Scientist: A phenylalanine flanked by two prolines sits in a loop of our target, a DUF1854 domain-containing protein from unclassified Candidatus Bathyarchaeota.

The target sequence is: MTSIREFVKTSLRFADPRKVRFEYDRFHDSLNFYVDGMVYKNVEPVKPFPLSAPYYVILRVESGKDLCVIRDIRGLDESSRKALEYVLDRKYFIPVIRRVLDITYTGEFFVCKVETDKGVRTFKLRGRRRSVFKMDDKIVLFDMDENIYLIESYEKLDPKSKEELMKLL

The starting 77-residue minibinder is: MKKEFYKVLLPTLIYFAVKSGRDPDFRDEVASIILSPLSYDKIKSKIKKLVKKFSNSEEDKEKVDEAFDKLDELLED

Structure prediction before any mutation:
């Protein structure tokens, strides 16, 4: 019997991003995928690693089956990438924190005010252990409403931001 | 804990806890395992075995164990 690794690996199909196309149909709100002269309408793109490998995308048909994997969507032509990213950006909302303006403990939770690539945001964290995850130089924050915020590099932050973040670390 | 938390946090923790996580083959294998209809305990076991296949580093194995210990604690509530 082959190893579990070999079985799992042989069941995946990989698409060359240079040989496929996407179109977004605004009328049907449908992402359509073109490969090998076939069209798959209303595919669902899925990111299994939205924080760590954001360019790795699985395409799922309406039945729920995984059709194929694109290991790196940056290889797509511009119009296809724009169509695909339009759908992905609506599905995977993870603001990237550029500056931490204020973190204040209220006695029950932390109130955080930050500048992100999606604008200024204010959110609440229940506690350090459940809300703060440090992975190498990255920090991931989970707020009380289950929103996710990413700090890409703690070391590259300005001194004020580092000072405020130490209240969580 | 909620499935979204598990699906986002686990792949991120595994990827950064294991230096070889940037290996395209390792990443493909992890993706296939976490998207499968397996229980958490089965997924955890398969990923730990997969790390041993891709790395002999004790540091990598320890980081994976720490990531799962953290996730186990979060899921207990």
């Amino acid at each position: 019997m082959t190893s579990i690794r070999e079985f799992v690996k042989t069941s995946l199909r990989f698409a060359d991003p240079r040989k496929v196309r996407f179109e977004y149909d605004r009328f049907h709100d449908s992402l359509n995928f073109y490969v090998d002269g076939m069209v798959y309408k209303n595919v669902e793109p899925v990111k299994p690693f939205p924080l760590s490998a954001p360019y790795y995308v699985i395409l799922r048909v309406e039945s729920g089956k995984d059709l194929c994997v694109i290991r790196d969507i940056r290889g797509l032509d511009e119009s296809s990438r724009k169509a695909l990213e339009y759908v992905l950006d609506r599905k995977y909302f993870i603001p990237v924190i550029r500056r931490v303006l204020d973190i204040t403990y209220t006695g029950e939770f932390f109130v955080c005010k930050v500048e992100t690539d999606k604008g200024v945001r204010t959110f609440k964290l229940r506690g350090r252990r459940r809300s703060v995850f440090k992975m190498d130089d990255k920090i991931v924050l989970f707020d009380m409403d289950e929103n996710i915020y990413l700090i890409e590099s703690y070391e590259k932050l300005d001194p004020k931001s580092k000072e405020e973040l130490m209240k969580l670390l | 804990m909620k499935k979204e938390f598990y699906k986002v946090l686990l792949p991120t923790l595994i990827y950064f806890a294991v230096k070889s996580g940037r290996d395209p083959d390792f990443r493909d294998e992890v993706a296939s395992i976490i998207l499968s209809p397996l229980s958490y305990d089965k997924i955890k076991s398969k990923i730990k075995k997969l790390v041993k296949k891709f790395s002999n580093s004790e540091e990598d194995k320890e980081k994976v164990d720490e990531a799962f210990d953290k996730l186990d604690e979060l899921l207990e509530d």

Colleague: Every structure and binding change here is computed, not measured. Each trial makes several swaps in the binder and is compared with the baseline, the best design so far.

Scientist: Is L9M/A31Y/L50D an improvement?

Colleague: No, a predicted regression. Binder L9 originally meets target F133, A31 nestles against target P48, F49 and Y56, and L50 has no lasting contact. The variant cannot be placed reliably, so crowding by tyrosine is only a guess.

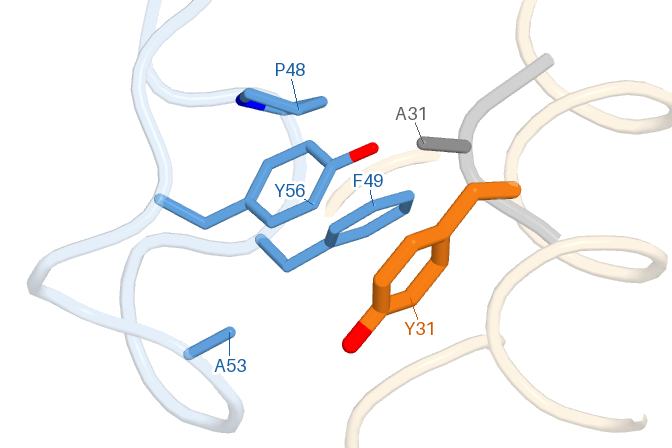
A31Y, with the old side chain gray, the new one orange, and target P48, F49 and Y56 blue. Only one of the repeated predictions is pictured each time, with dashes for its possible hydrogen bonds; the description keeps to bonds found in a majority of the models.

Scientist: True or false: V8Y/D25E/N56D boosts affinity.

Colleague: True, predicted affinity rises, and this becomes the baseline. In the first helix, tyrosine keeps valine's contact with target P50 and trades L51 and I148 for Y92. Binder E25 gains a salt bridge to target R5, while position 56 stays off the interface. Either new contact could contribute.

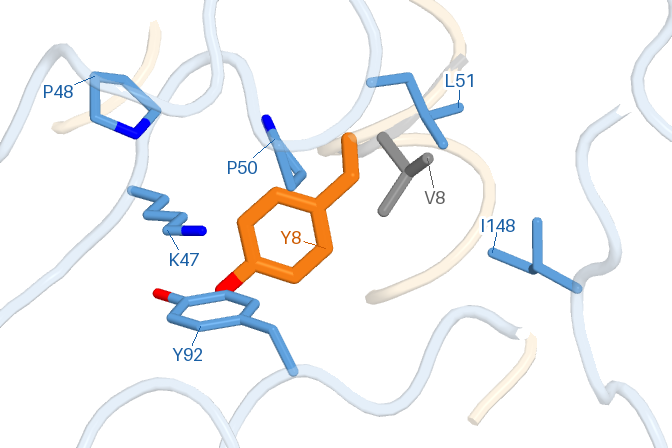
V8Y beside target P50, L51, Y92 and I148.

Scientist: Could you say whether T12M/L13Y is favourable?

Colleague: Yes, strongly favourable in the prediction, so it becomes the baseline. Methionine keeps threonine's contacts with target L51 and M135 and adds V140, plausibly filling that hydrophobic patch better. Tyrosine, like leucine, rests on target M135. Neither swap can claim sole credit.

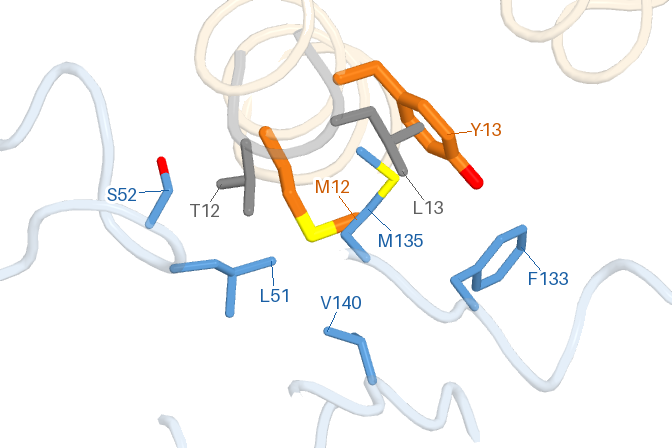
T12M/L13Y beside target L51, M135 and V140.

Scientist: Does P11E/F16T/K70Y make the binder less effective?

Colleague: Yes, less effective as modelled. Glutamate keeps proline's contact with target F49 and adds hydrogen bonds to L51 and S52, and binder Y70 newly reaches target F133. But threonine only grazes target M135 and D136, which phenylalanine covered, and the binder shifts.

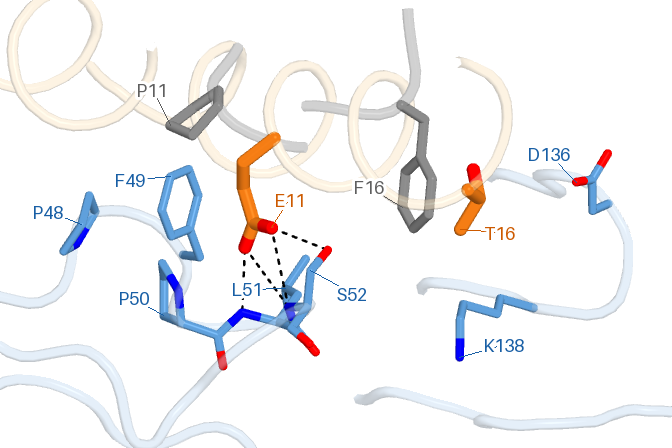
P11E/F16T beside target F49, L51, S52 and D136.

Scientist: How is binding affected by Y8K/P11G/L35M?

Colleague: Very negatively, by prediction. In this baseline, binder Y8 touches target P50, L51, Y92, I94, F142 and I148; lysine loses L51, I94 and F142. Glycine loosens proline's contact with target F49, though binder M35 adds target I58. Lost packing and a more flexible helix may be responsible.

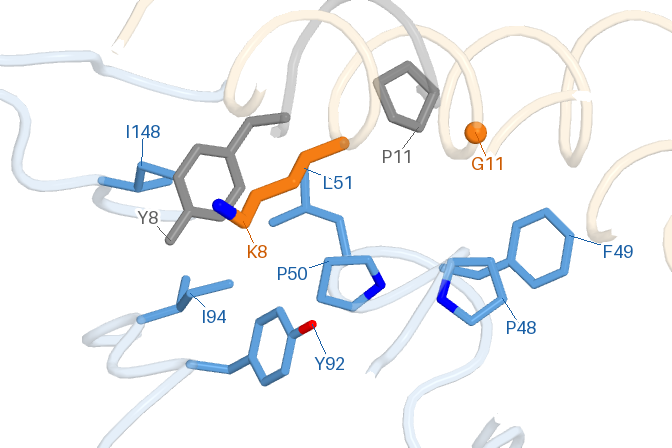
Y8K/P11G beside target F49, P50, L51 and Y92.

Scientist: Does Y15I/A31F/S32D improve binding, or is it a liability?

Colleague: It's a large predicted liability. Isoleucine loses tyrosine's hold on target F49, S52 and A53. Binder F31 meets those residues instead, leaving target P48 and Y56 as the pose moves. A new salt bridge from binder D32 to target R71 apparently cannot compensate.

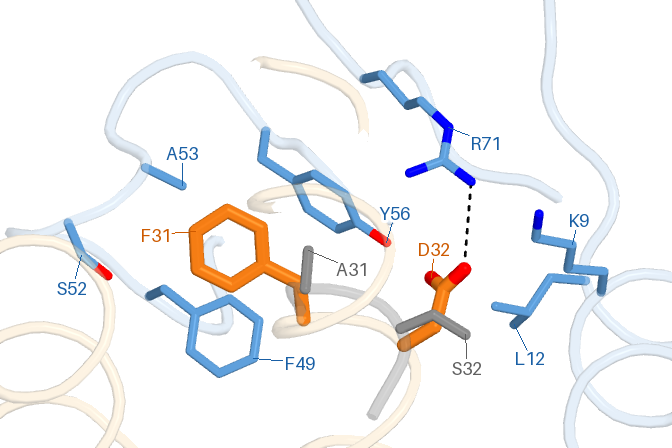
A31F/S32D near target F49, Y56 and R71, with the old binder laid onto the new pose.

Scientist: Does E25G/E73N represent an improvement?

Colleague: No, predicted binding is neither better nor worse, and the baseline stays. Binder position 25 skims target R71 either way, and N73 newly brushes target R130. Both positions seem peripheral here.

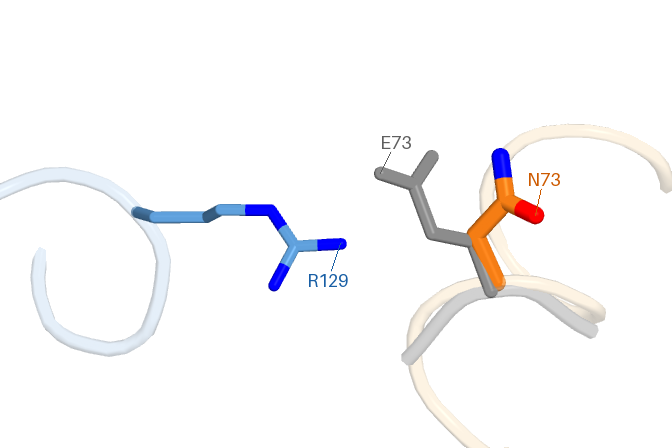
E73N beside target R129.

Scientist: True or false: Y8I/Y13L/S32L raises affinity.

Colleague: False; computed affinity falls sharply. Isoleucine loses tyrosine's reach to target Y92, I94 and F142, suggesting the broad ring matters. Binder position 13 still touches target M135, and L32 gains target V8 and L12.

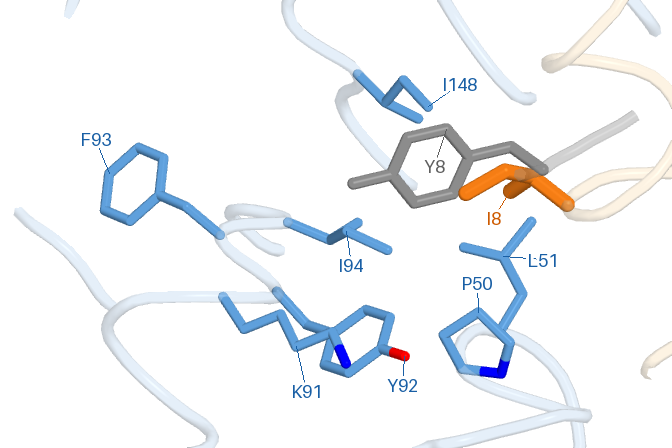
Y8I beside target P50, L51, Y92 and I94.

Scientist: Is E4M/L9F/Y13S a favourable change?

Colleague: No, it's predicted to be unfavourable. Methionine removes a negative charge near target E146, but binder F9 loses leucine's contact with target F142, and S13 scarcely reaches target M135. Lost packing may outweigh the relieved repulsion.

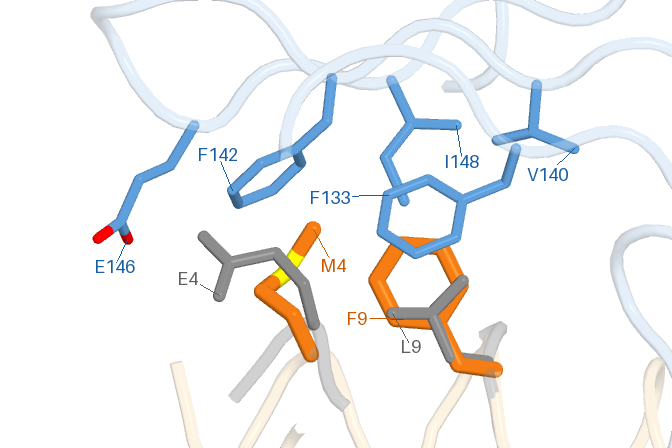
E4M/L9F beside target F133, F142 and E146.

Scientist: Does P11F/R27V/A31F leave the binder less effective?

Colleague: Yes, far less effective by prediction. All three original residues lie at target F49, binder R27 only lightly. No dependable pose emerges for the variant; perhaps the added rings cannot fit around that loop.

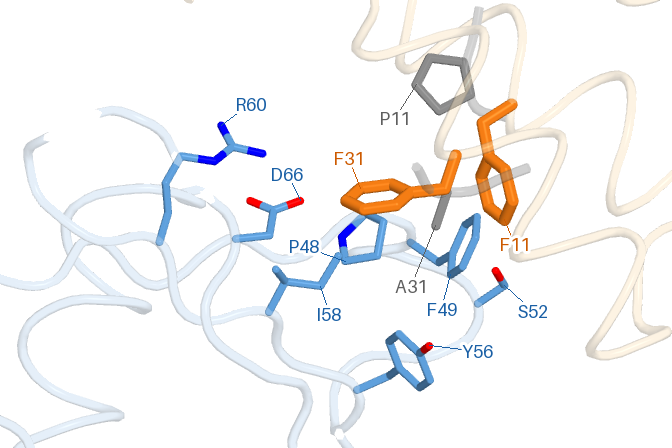
P11F/A31F beside target P48, F49 and Y56.

Scientist: How does V30M/K70Q affect binding?

Colleague: Negatively, as modelled. Binder position 30 still meets target F49, and position 70 remains unengaged. Contacts rearrange near the binder's N-terminus, but none clearly explains the decline.

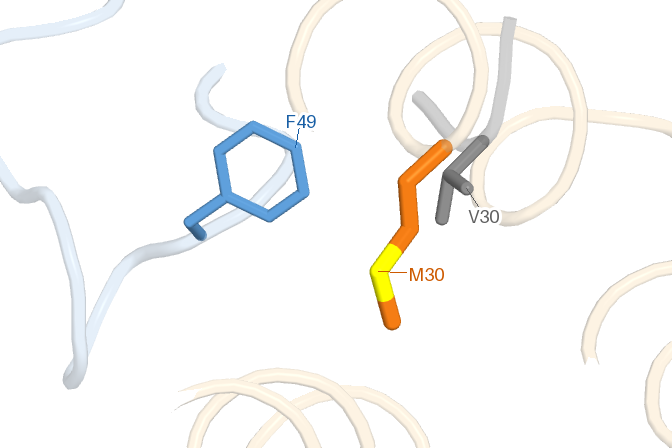
V30M beside target F49.

Scientist: Is F16L/A31R/L74M a help or a liability?

Colleague: A major predicted liability. In the baseline, binder F16 covers target S52, M135 and D136, and L74 meets target R130 and F133. The variant's placement is uncertain, but long, charged arginine seems ill suited to alanine's niche beside target F49.

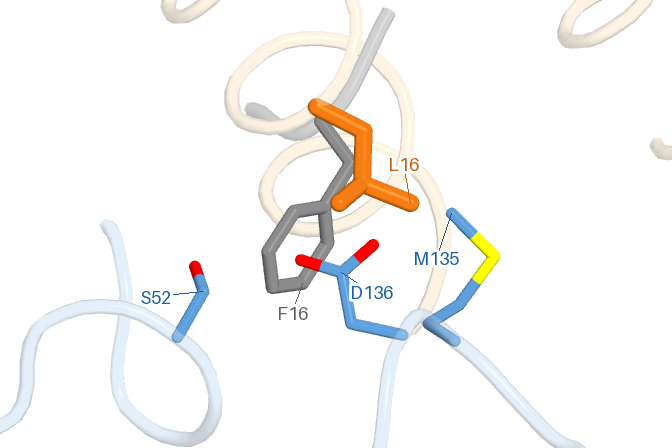
F16L near target S52, M135 and D136, with the variant laid onto the earlier pose.

Scientist: Is E4L/I34Y an improvement?

Colleague: No, a large computed regression. Leucine keeps glutamate's contacts with target F142 and E146 without the charge conflict. Tyrosine keeps isoleucine's contact with target F49 but loses P48. These modest changes don't readily explain so large a drop.

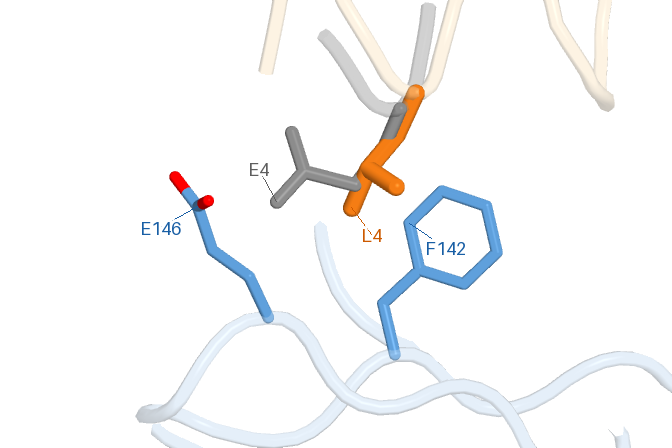
E4L beside target F142 and E146.

Scientist: True or false: Y8E/L74K increases affinity.

Colleague: False; expected affinity drops steeply. Glutamate only skims the patch tyrosine filled, and lysine loses leucine's packing against target F133 while hydrogen-bonding to the backbone of target R130. The pose shifts, and charges probably suit these hydrophobic surfaces poorly.

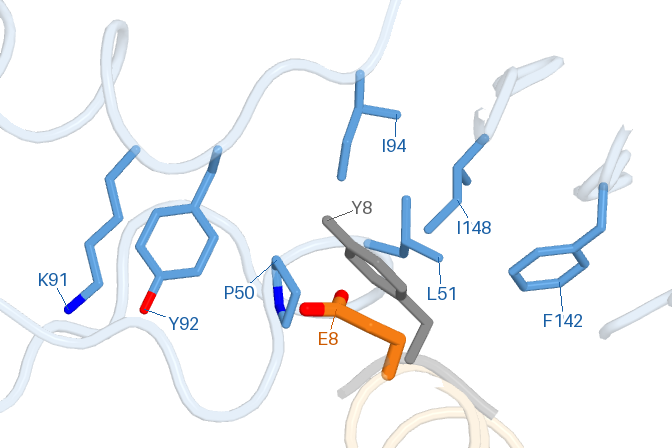
Y8E beside target P50, L51, Y92 and I148.

Scientist: Would you call F16D/L35M favourable?

Colleague: Yes, it's predicted to be favourable and becomes the baseline. Aspartate replaces phenylalanine's packing against target S52 with a hydrogen bond and still touches M135. Methionine preserves leucine's contacts with target V46, P48 and R60. The new bond may help, though neither swap is tested alone.

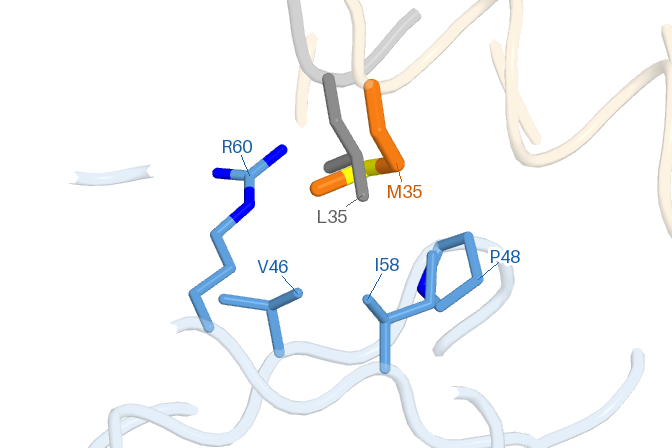
L35M beside target V46, P48, I58 and R60.

Scientist: Does L9A/E73A render the binder less effective?

Colleague: Yes, much less effective in the prediction. Binder A9 loses leucine's contacts with target F133 and F142, while A73 merely begins to graze target R130. Shortening the leucine is the likelier cause.

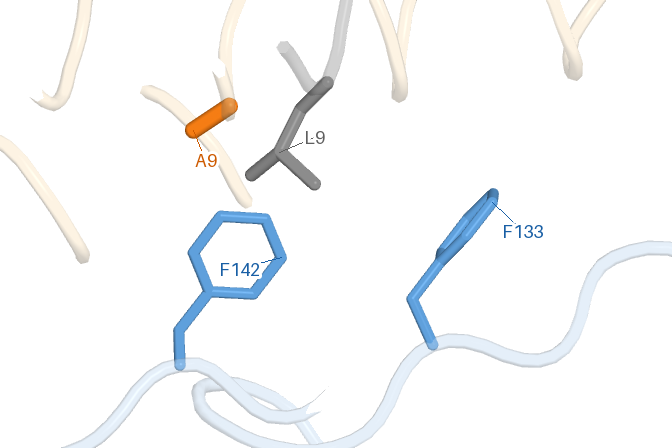
L9A beside target F133 and F142.

Scientist: How is binding affected by F5N/S32Q/D65N?

Colleague: Very negatively, as computed. None of the original residues holds a lasting contact. Binder N5 gains a hydrogen bond to target E146, Q32 gains one to target T10's backbone, and N65 stays unengaged. However, binder E4 leaves target F142 and binder K7 loses its bond to target K91, possibly reflecting an unsettled first helix.

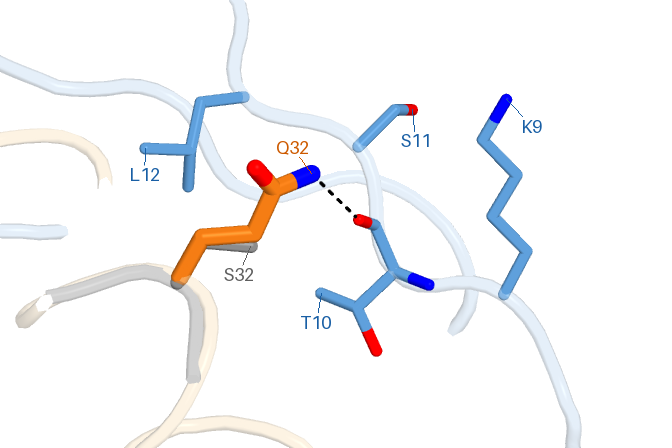
S32Q beside target T10 and L12.

Scientist: Does F5N/D77N improve binding, or is it a liability?

Colleague: It's a severe predicted liability. Binder N77 loses aspartate's salt bridge to target R130. Binder N5 again bonds to target E146, with the same losses at binder E4 and K7. That repetition casts suspicion on F5N without isolating it.

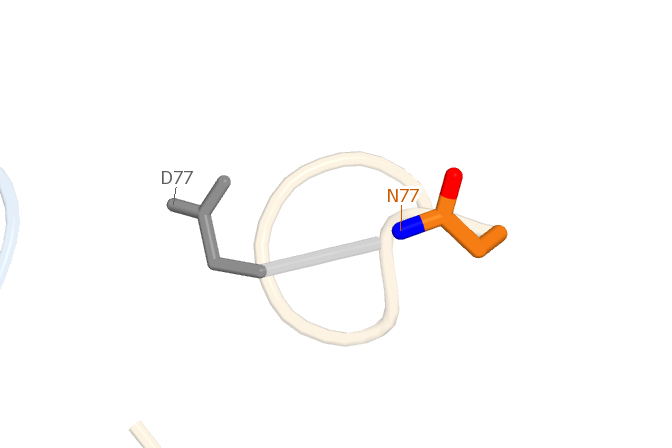
D77N, with the old binder laid onto the new pose and no target residue close enough to draw.

Scientist: Which design is best overall?

Colleague: The one carrying V8Y/T12M/L13Y/F16D/D25E/L35M/N56D. It is predicted to bind far better than the start, with a confidently modelled interface.

Its sequence is: MKKEFYKYLLPMYIYDAVKSGRDPEFRDEVASIIMSPLSYDKIKSKIKKLVKKFSDSEEDKEKVDEAFDKLDELLED

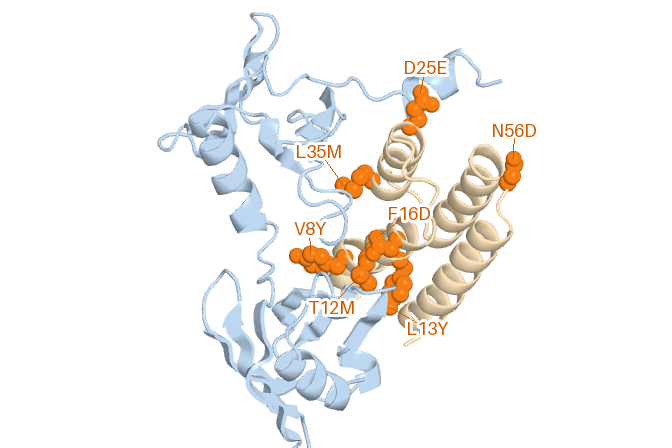
The final complex, with the target pale blue, the binder pale orange and the changed side chains as orange spheres.

Scientist: What does this target want from a binder?

Colleague: The predictions favour broad hydrophobic packing from the first helix: aromatic Y8 against target P50, L51, I94, F142 and I148, aliphatic L9 against target F133 and F142, and long M12 and aromatic Y13 against target M135. Around target F49, they favour snug nonpolar contacts from binder P11, Y15, V30, I34 and a small A31, with M35 nearby on target V46 and P48.

Polar partners complete the modelled interface. Binder D16 hydrogen-bonds to target S52, and binder D28 and D77 form salt bridges with target R71 and R130, respectively.

Although grouped swaps leave individual effects uncertain, the predictions argue against bulk at binder position 31, charge at 8, alanine at 9 and asparagine at 5. They also warn against assuming that an extra hydrogen bond or salt bridge will repay lost packing.